Scientist: What is the target, and where is the site?

Colleague: It is an AraC family transcriptional regulator from an FCB group bacterium, possibly a single domain. The site spans helices and adjoining loops. All structures and binding effects here are predictions, not measurements.

Scientist: The target sequence is: MSSLHELVETFRQDLPSPDPAWPPMVQETVAYLHHHLFDPDFSVATLRDTLRLHDHNVSSVFAACLGSGIRAYVNRRRVEAAQMLLRQTTASITEVALAVGYANVSTFTQAFRRATGLTPTTYRQAQKK

The starting 63-residue minibinder is: MSEIIERFYREPELRRLTARQLGISDEELDEIIAEFVASGLADNDDEDDALSAFFDFARRRLQ

Predicted starting complex, target first:
Amino acid sequence: MSSLHELVETFRQDLPSPDPAWPPMVQETVAYLHHHLFDPDFSVATLRDTLRLHDHNVSSVFAACLGSGIRAYVNRRRVEAAQMLLRQTTASITEVALAVGYANVSTFTQAFRRATGLTPTTYRQAQKK
Amino acid sequence: MSEIIERFYREPELRRLTARQLGISDEELDEIIAEFVASGLADNDDEDDALSAFFDFARRRLQ
């Protein structure tokens, strides 16, 4: 249990810093995401409220810099953290899903398969060979 | 919805950043935007999801 929490925290801290060439609004958004992307209550609406970005189309500028929308970015980073946990621990698929911010294993499995082409179980088995 | 995407690309900075992200010229970007709109994939009520769909479309087109 502490192993999952510690590994996820290390993953979060090792995420790359925002590119200083990006508009300040995008840098702030990425910084916020890196602190909150594993929160199960995270939403794009809450991000906009917290950062007071109602007057700007933050999603458009974010996508122009990052190559995807904000929700897709969060899912990508969550799946990356899950891959690390599947390689480094024997935690159940449910425990991994919760550790990276998914409310249930079904949603996690769908996101994981979409991103990697494999189920979490198959991915873990492939790493052992 | 497609009008939202086109409106954002009328801004010089958004166009510059988008073209840089995709590694293409402004002319190529205009072609991809037009194809994306014509494909019907721009029919999405959520701006964030529509932007992701655009970039997914663009990357596949550029392969």

The first mutant is Leu51Ala/Phe55Glu. In the binder's fourth helix, Leu51 rests on target Ser59, Ser60 and Ala63, and Phe55 on Ala63 and Gly67. What happens?

Colleague: It is predicted to weaken binding greatly, leaving no reliable pose. Shrinking one hydrophobic side chain and charging the other probably ruins the packing around target Ala63.

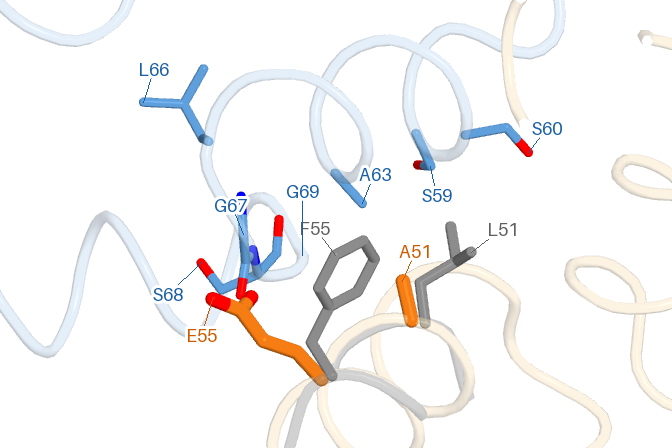
Leu51Ala/Phe55Glu near target Ser59, Ala63 and Gly67, with old side chains gray, new ones orange and target residues blue. In every panel, a dashed line is a polar contact in that particular model; only those that persist from model to model count as bonds in the text.

Scientist: And Phe8Met/Leu17Ala/Gln21Arg/Ser52Asp? Phe8 has no steady contact. The second helix's Leu17 and Gln21 meet target Ala64, Gln21 also reaches Leu66 and Gly67, and Ser52 hydrogen-bonds to Gly69's backbone.

Colleague: Predicted affinity decreases sharply, with no dependable placement. Lost packing or the new charges could be responsible.

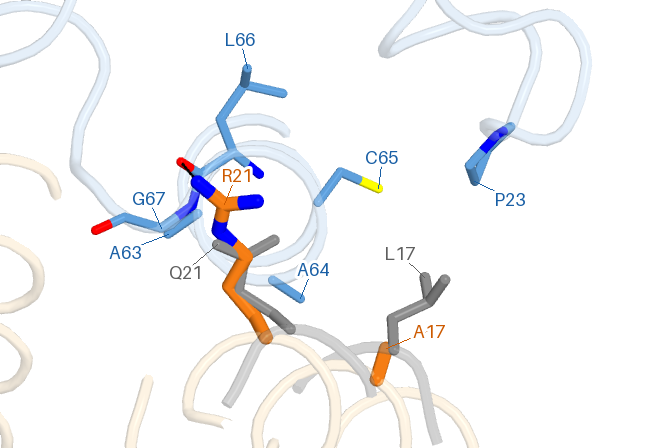
Gln21Arg/Leu17Ala near target Ala64, Leu66 and Gly67.

Scientist: What about Ile4Val/Leu51Val? Ile4 has no steady contact, while Leu51 covers target Ser59, Ser60 and Ala63.

Colleague: This outperforms the start in silico and becomes the working design. Val51 keeps target Ser59 and Ala63, and binder Asp48 gains packing on Ser59. A shorter side chain may let the helix settle closer, though Val4 could contribute.

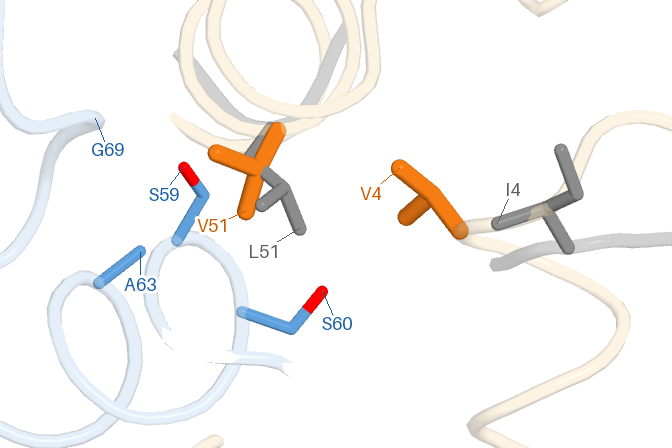
Leu51Val/Ile4Val, with target Ser59, Ser60 and Ala63.

Scientist: Next is Glu11Asp/Leu14Phe/Gln21Val/Val51Leu. Glu11 grazes target Asn57, Leu14 meets Ser60 and Val61, Gln21 meets Ala64 and Gly67, and Val51 meets Ser59 and Ala63.

Colleague: It underperforms badly in silico. Phe14 trades target Val61 for Ala64, Val21 makes only glancing contact, and binder Asp48 loses its packing on Ser59. The bulkier residues may lift the binder.

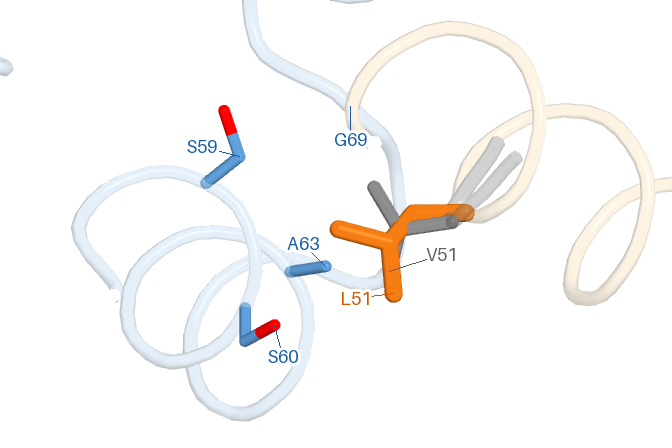
Val51Leu beside target Ser59, Ser60 and Ala63.

Scientist: How does Ala50Glu/Ser52Thr fare? Ala50 has no steady contact, and Ser52 bonds to target Gly69's backbone.

Colleague: The pair is predicted to boost binding, and both swaps join the working design. Thr52 keeps the hydrogen bond and adds packing on target Ala72, plausibly through its extra methyl. Glu50 forms no lasting contact, but an indirect effect remains possible.

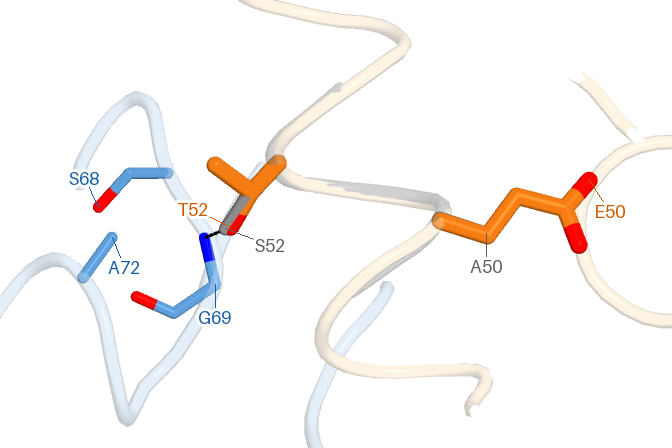
Ser52Thr/Ala50Glu, with target Gly69 and Ala72.

Scientist: And Leu14Phe/Gln21Asn/Val51Leu/Thr52Asn? The old residues cover target Ser59, Ser60, Val61, Ala63, Ala64, Gly67, Gly69 and Ala72.

Colleague: Predicted affinity decreases steeply. Asn21 bonds to target Cys65's backbone, but Asn52 loses Ala72, and binder Asp48 loses its bond to Ile70's backbone. The new polar contacts apparently cannot compensate.

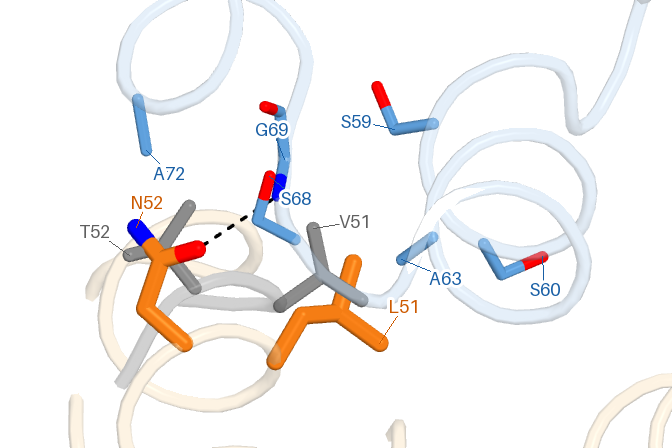
Val51Leu/Thr52Asn near target Ala63, Gly69 and Ala72.

Scientist: What about Leu17Ile/Phe55Glu? Leu17 brushes target Pro23 and Ala64, and Phe55 lies over Ala63 and Gly67.

Colleague: It is predicted to diminish binding severely, and no convincing pose emerges. Both mutants with Glu55 behave this way, suggesting that the patch resists a carboxylate.

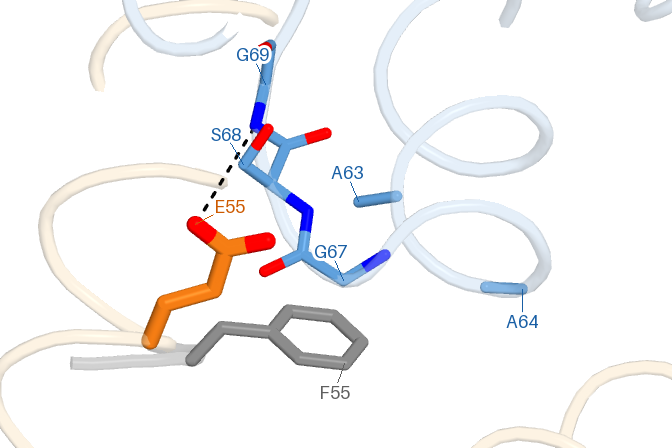
Phe55Glu beside target Ala63 and Gly67.

Scientist: Then Glu6Arg/Ala19Arg/Ala34Asp/Glu47Asp? Only Glu47 contacts the target, lightly, at Asn57 and Ser59.

Colleague: These swaps are predicted to strengthen binding, and all enter the working design. Asp47 also skims target Arg48, while the others still lack steady contacts. Binder Phe8 gains target Ser60, Leu17 gains Cys65, and Phe55 gains Ala64. The binder may seat better, but the contacts don't reveal which swap matters.

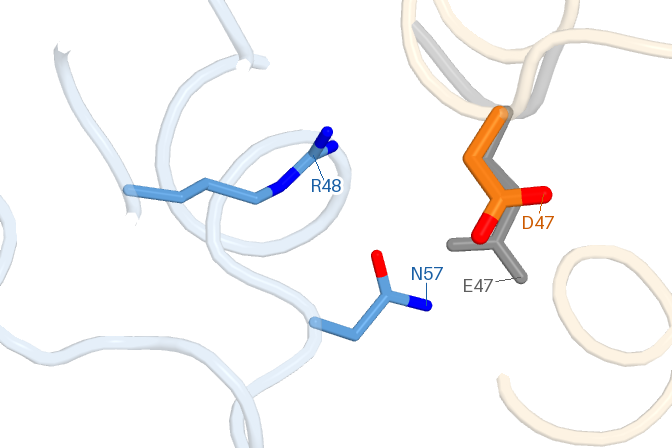
Glu47Asp near target Arg48 and Asn57.

Scientist: And Phe55Val/Arg59Gln? Phe55 now spans target Ala63, Ala64 and Gly67, and binder Arg59 hydrogen-bonds to Gly67's backbone.

Colleague: It underperforms by a wide margin in silico, and the pose moves. Val55 misses target Ala64, Gln59 touches Gly67 without the bond, and binder Asp46 loses its salt bridge to Arg71. Both replacements may be too short.

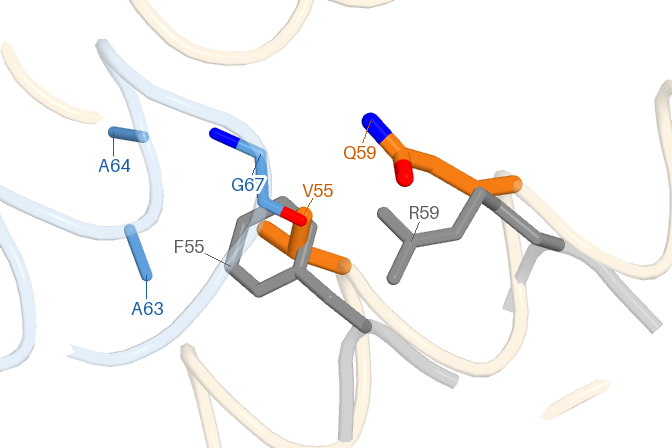
Phe55Val/Arg59Gln near target Ala63, Ala64 and Gly67.

Scientist: What about Asp48Leu/Thr52Leu? Binder Asp48 bonds to target Ser59 and the backbone of Ile70 and Arg71, and forms a salt bridge with Arg71. Thr52 holds Gly69 and Ala72.

Colleague: Predicted affinity decreases drastically, with no trustworthy pose. Leucine side chains cannot hydrogen-bond, so these polar partners are probably left unsatisfied.

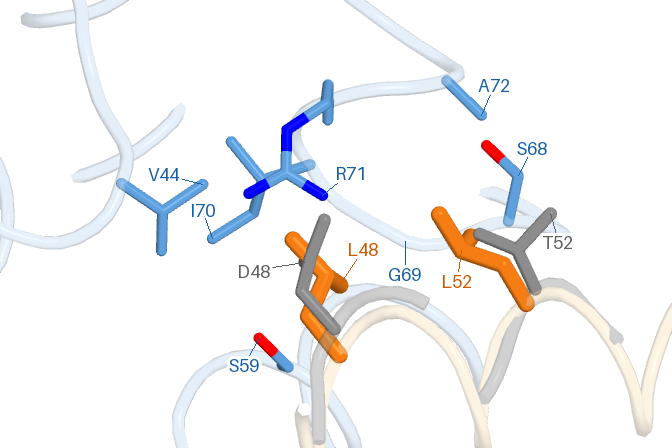
Asp48Leu/Thr52Leu near target Ser59, Gly69, Ile70 and Arg71.

Scientist: And Phe8Val/Asp46Gln/Asp48Glu/Val51Leu? Phe8 meets target Ser60, loop residue Asp46 pairs with Arg71, Asp48 links Ser59, Ile70 and Arg71, and Val51 now covers Ser59, Ser60 and Ala63.

Colleague: This is predicted to weaken binding substantially. Glu48 keeps the backbone bonds and salt bridge but loses target Ser59, and neutral Gln46 hardly reaches Arg71. Length may matter as well as charge at binder position 48.

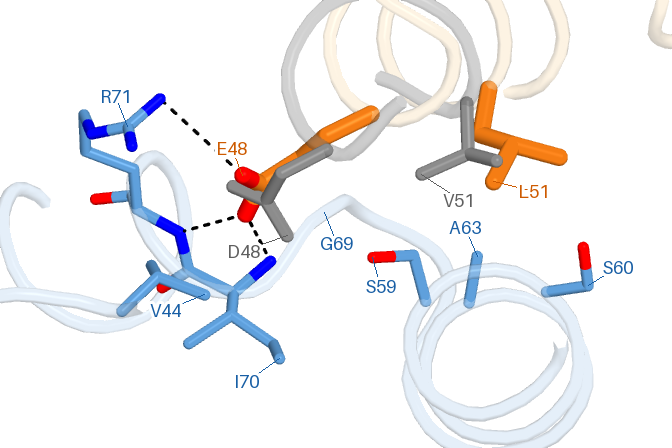
Asp48Glu/Val51Leu near target Ser59, Ile70 and Arg71.

Scientist: Next is Leu14Phe/Gln21Ile/Val51Leu/Thr52Asn. The old residues meet target Ser59, Ser60, Val61, Ala63, Ala64, Gly67, Gly69 and Ala72.

Colleague: In silico it underperforms heavily. Ile21 trades target Gly67 for Leu66, Phe14 loses Val61, and Asn52 loses Ala72. Binder Asp48 also releases Ser59. Every return to Leu51 loosens that contact, hinting at crowding, though other swaps always accompany it.

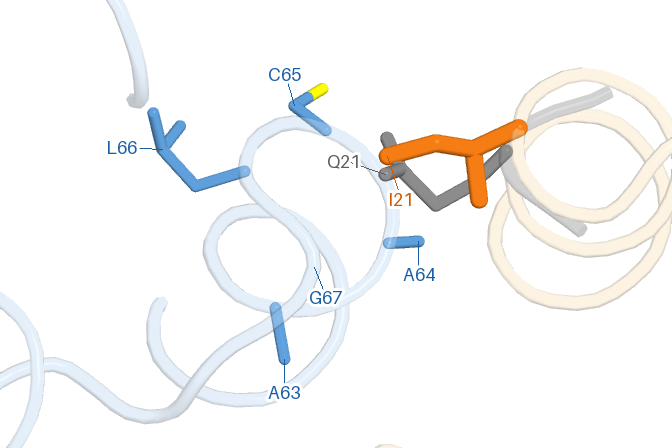
Gln21Ile near target Ala64, Leu66 and Gly67.

Scientist: And Leu17Glu/Gln21Glu/Asp46Ser/Val51Lys? Leu17 rests on target Pro23 and Cys65, Gln21 on Ala64 and Gly67, and Val51 on Ser59, Ser60 and Ala63. Asp46 pairs with Arg71.

Colleague: It is predicted to diminish binding greatly, leaving the pose uncertain. Burying charges against uncharged surface while removing a salt bridge is probably costly.

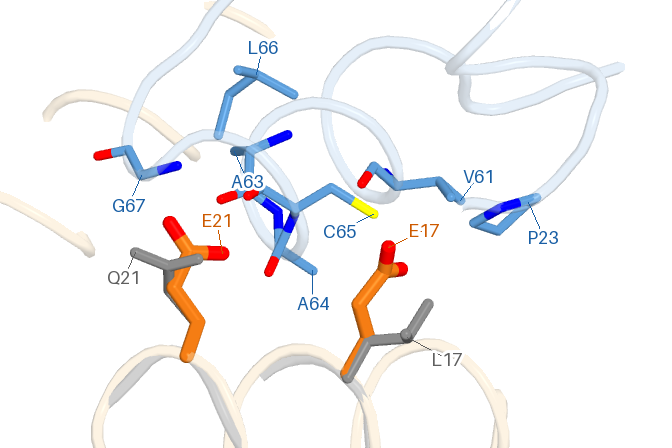
Gln21Glu/Leu17Glu near target Pro23, Ala64 and Cys65.

Scientist: What of Asp48Arg/Phe55Trp? Asp48 ties together target Ser59, Ile70 and Arg71, while Phe55 covers Ala63, Ala64 and Gly67.

Colleague: Predicted affinity decreases sharply, without a credible pose. The new arginine likely repels target Arg71 and cannot accept backbone hydrogen bonds. Tryptophan's own effect is unclear.

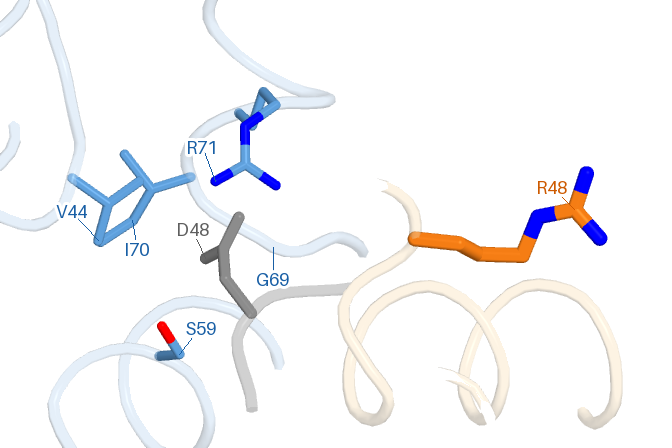
Asp48Arg near target Ser59, Ile70 and Arg71.

Scientist: And Asp47Ile/Asp48Ser? Asp47 skims target Arg48, Asn57 and Ser59, and Asp48 bonds to Ser59, Ile70 and Arg71.

Colleague: This underperforms severely in silico. The binder shifts, both new residues merely brush target Ser60 (Ser48 also Ser59), and Asp46 leaves Arg71. A new salt bridge joins binder Arg20 to target Asp19, but apparently cannot replace the lost network.

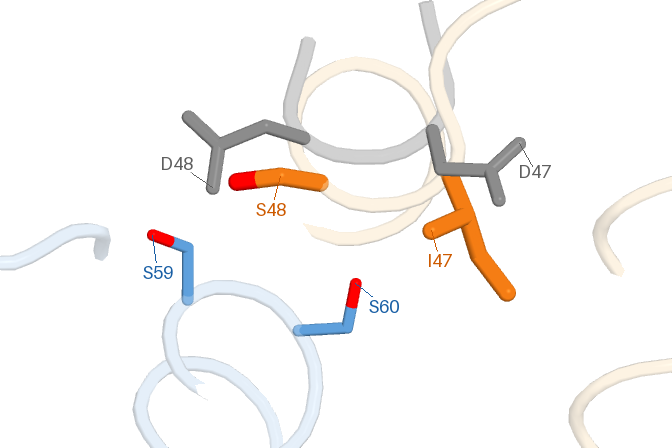
Asp48Ser/Asp47Ile near target Ser59 and Ser60.

Scientist: How about Val51Thr/Thr52Glu? Val51 meets target Ser59, Ser60 and Ala63, and Thr52 meets Gly69 and Ala72.

Colleague: It is predicted to weaken binding, though less drastically. Glu52 preserves both contacts, whereas Thr51 retains only target Ser59. Replacing valine's methyl with a hydroxyl may spoil the packing.

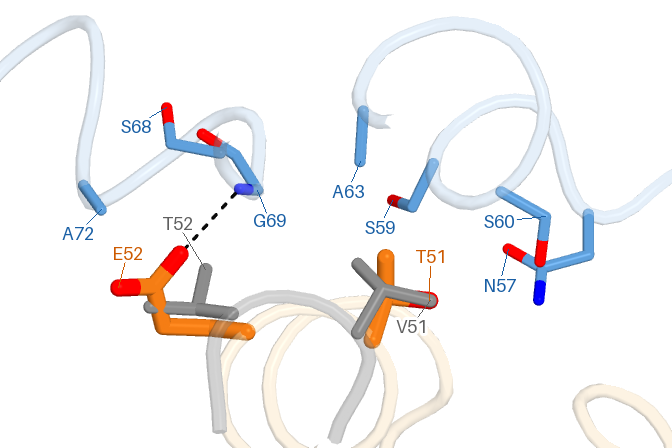
Val51Thr/Thr52Glu near target Ser59, Ala63, Gly69 and Ala72.

Scientist: And Leu14Ile/Asp48Ala? Leu14 sits on target Ser60 and Val61, and Asp48 bonds to Ser59, Ile70 and Arg71.

Colleague: The pair is predicted to diminish binding markedly, with no reliable placement. Losing the carboxylate seems likelier to blame than the conservative swap at position 14.

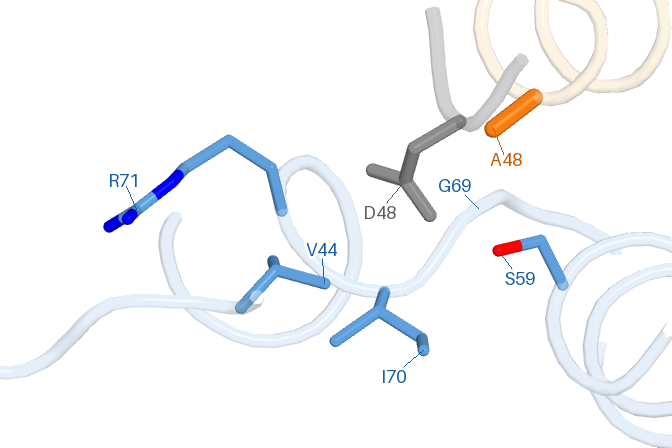
Asp48Ala near target Ser59, Ile70 and Arg71.

Scientist: What about Thr18Ser/Gln21Glu/Val51Phe/Arg59His? Thr18 grazes target Ala64, Gln21 meets Ala64 and Gly67, Val51 covers Ser59, Ser60 and Ala63, and Arg59 bonds to Gly67's backbone.

Colleague: Predicted affinity decreases greatly. Glu21 loses target Ala64, Phe51 loses Ser59, and His59 touches Gly67 without bonding. The ring at position 51 may be too bulky, and histidine too short.

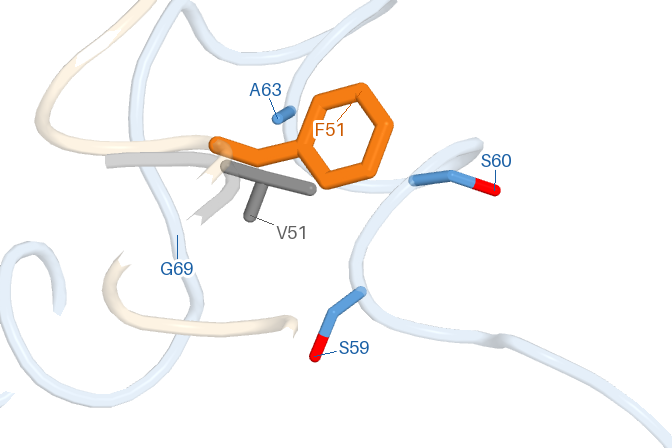
Val51Phe beside target Ser59, Ser60 and Ala63.

Scientist: Which design comes out best?

Colleague: The one carrying Ile4Val/Glu6Arg/Ala19Arg/Ala34Asp/Glu47Asp/Ala50Glu/Leu51Val/Ser52Thr. It far outperforms the start in silico, with a confidently predicted interface. Its sequence is: MSEVIRRFYREPELRRLTRRQLGISDEELDEIIDEFVASGLADNDDDDDEVTAFFDFARRRLQ

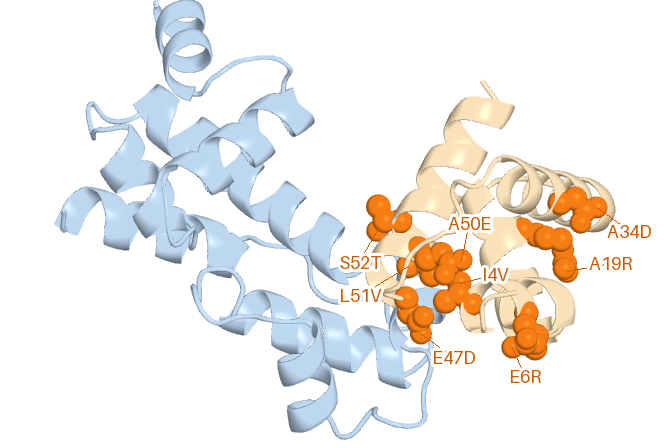
The final complex, with the target pale blue, the binder pale orange and changed side chains as orange spheres.

Scientist: So what does this target want from a binder?

Colleague: The predictions favor aspartate at binder position 48, bonding to target Ser59 and the Ile70 and Arg71 backbone, with Asp46 and Asp49 also pairing with Arg71. They favor compact, nonpolar Val51 and aromatic Phe55 over target Ala63, Thr52 between Gly69 and Ala72, and long Arg59 reaching Gly67's backbone. Binder Leu14, Leu17 and Gln21 cover the neighboring surface around target Val61, Cys65 and Ala64.

They disfavor replacing Asp48, adding bulk or polarity at position 51, and putting charges on the nonpolar patch. Because every mutant combines swaps, each single-position preference remains an inference.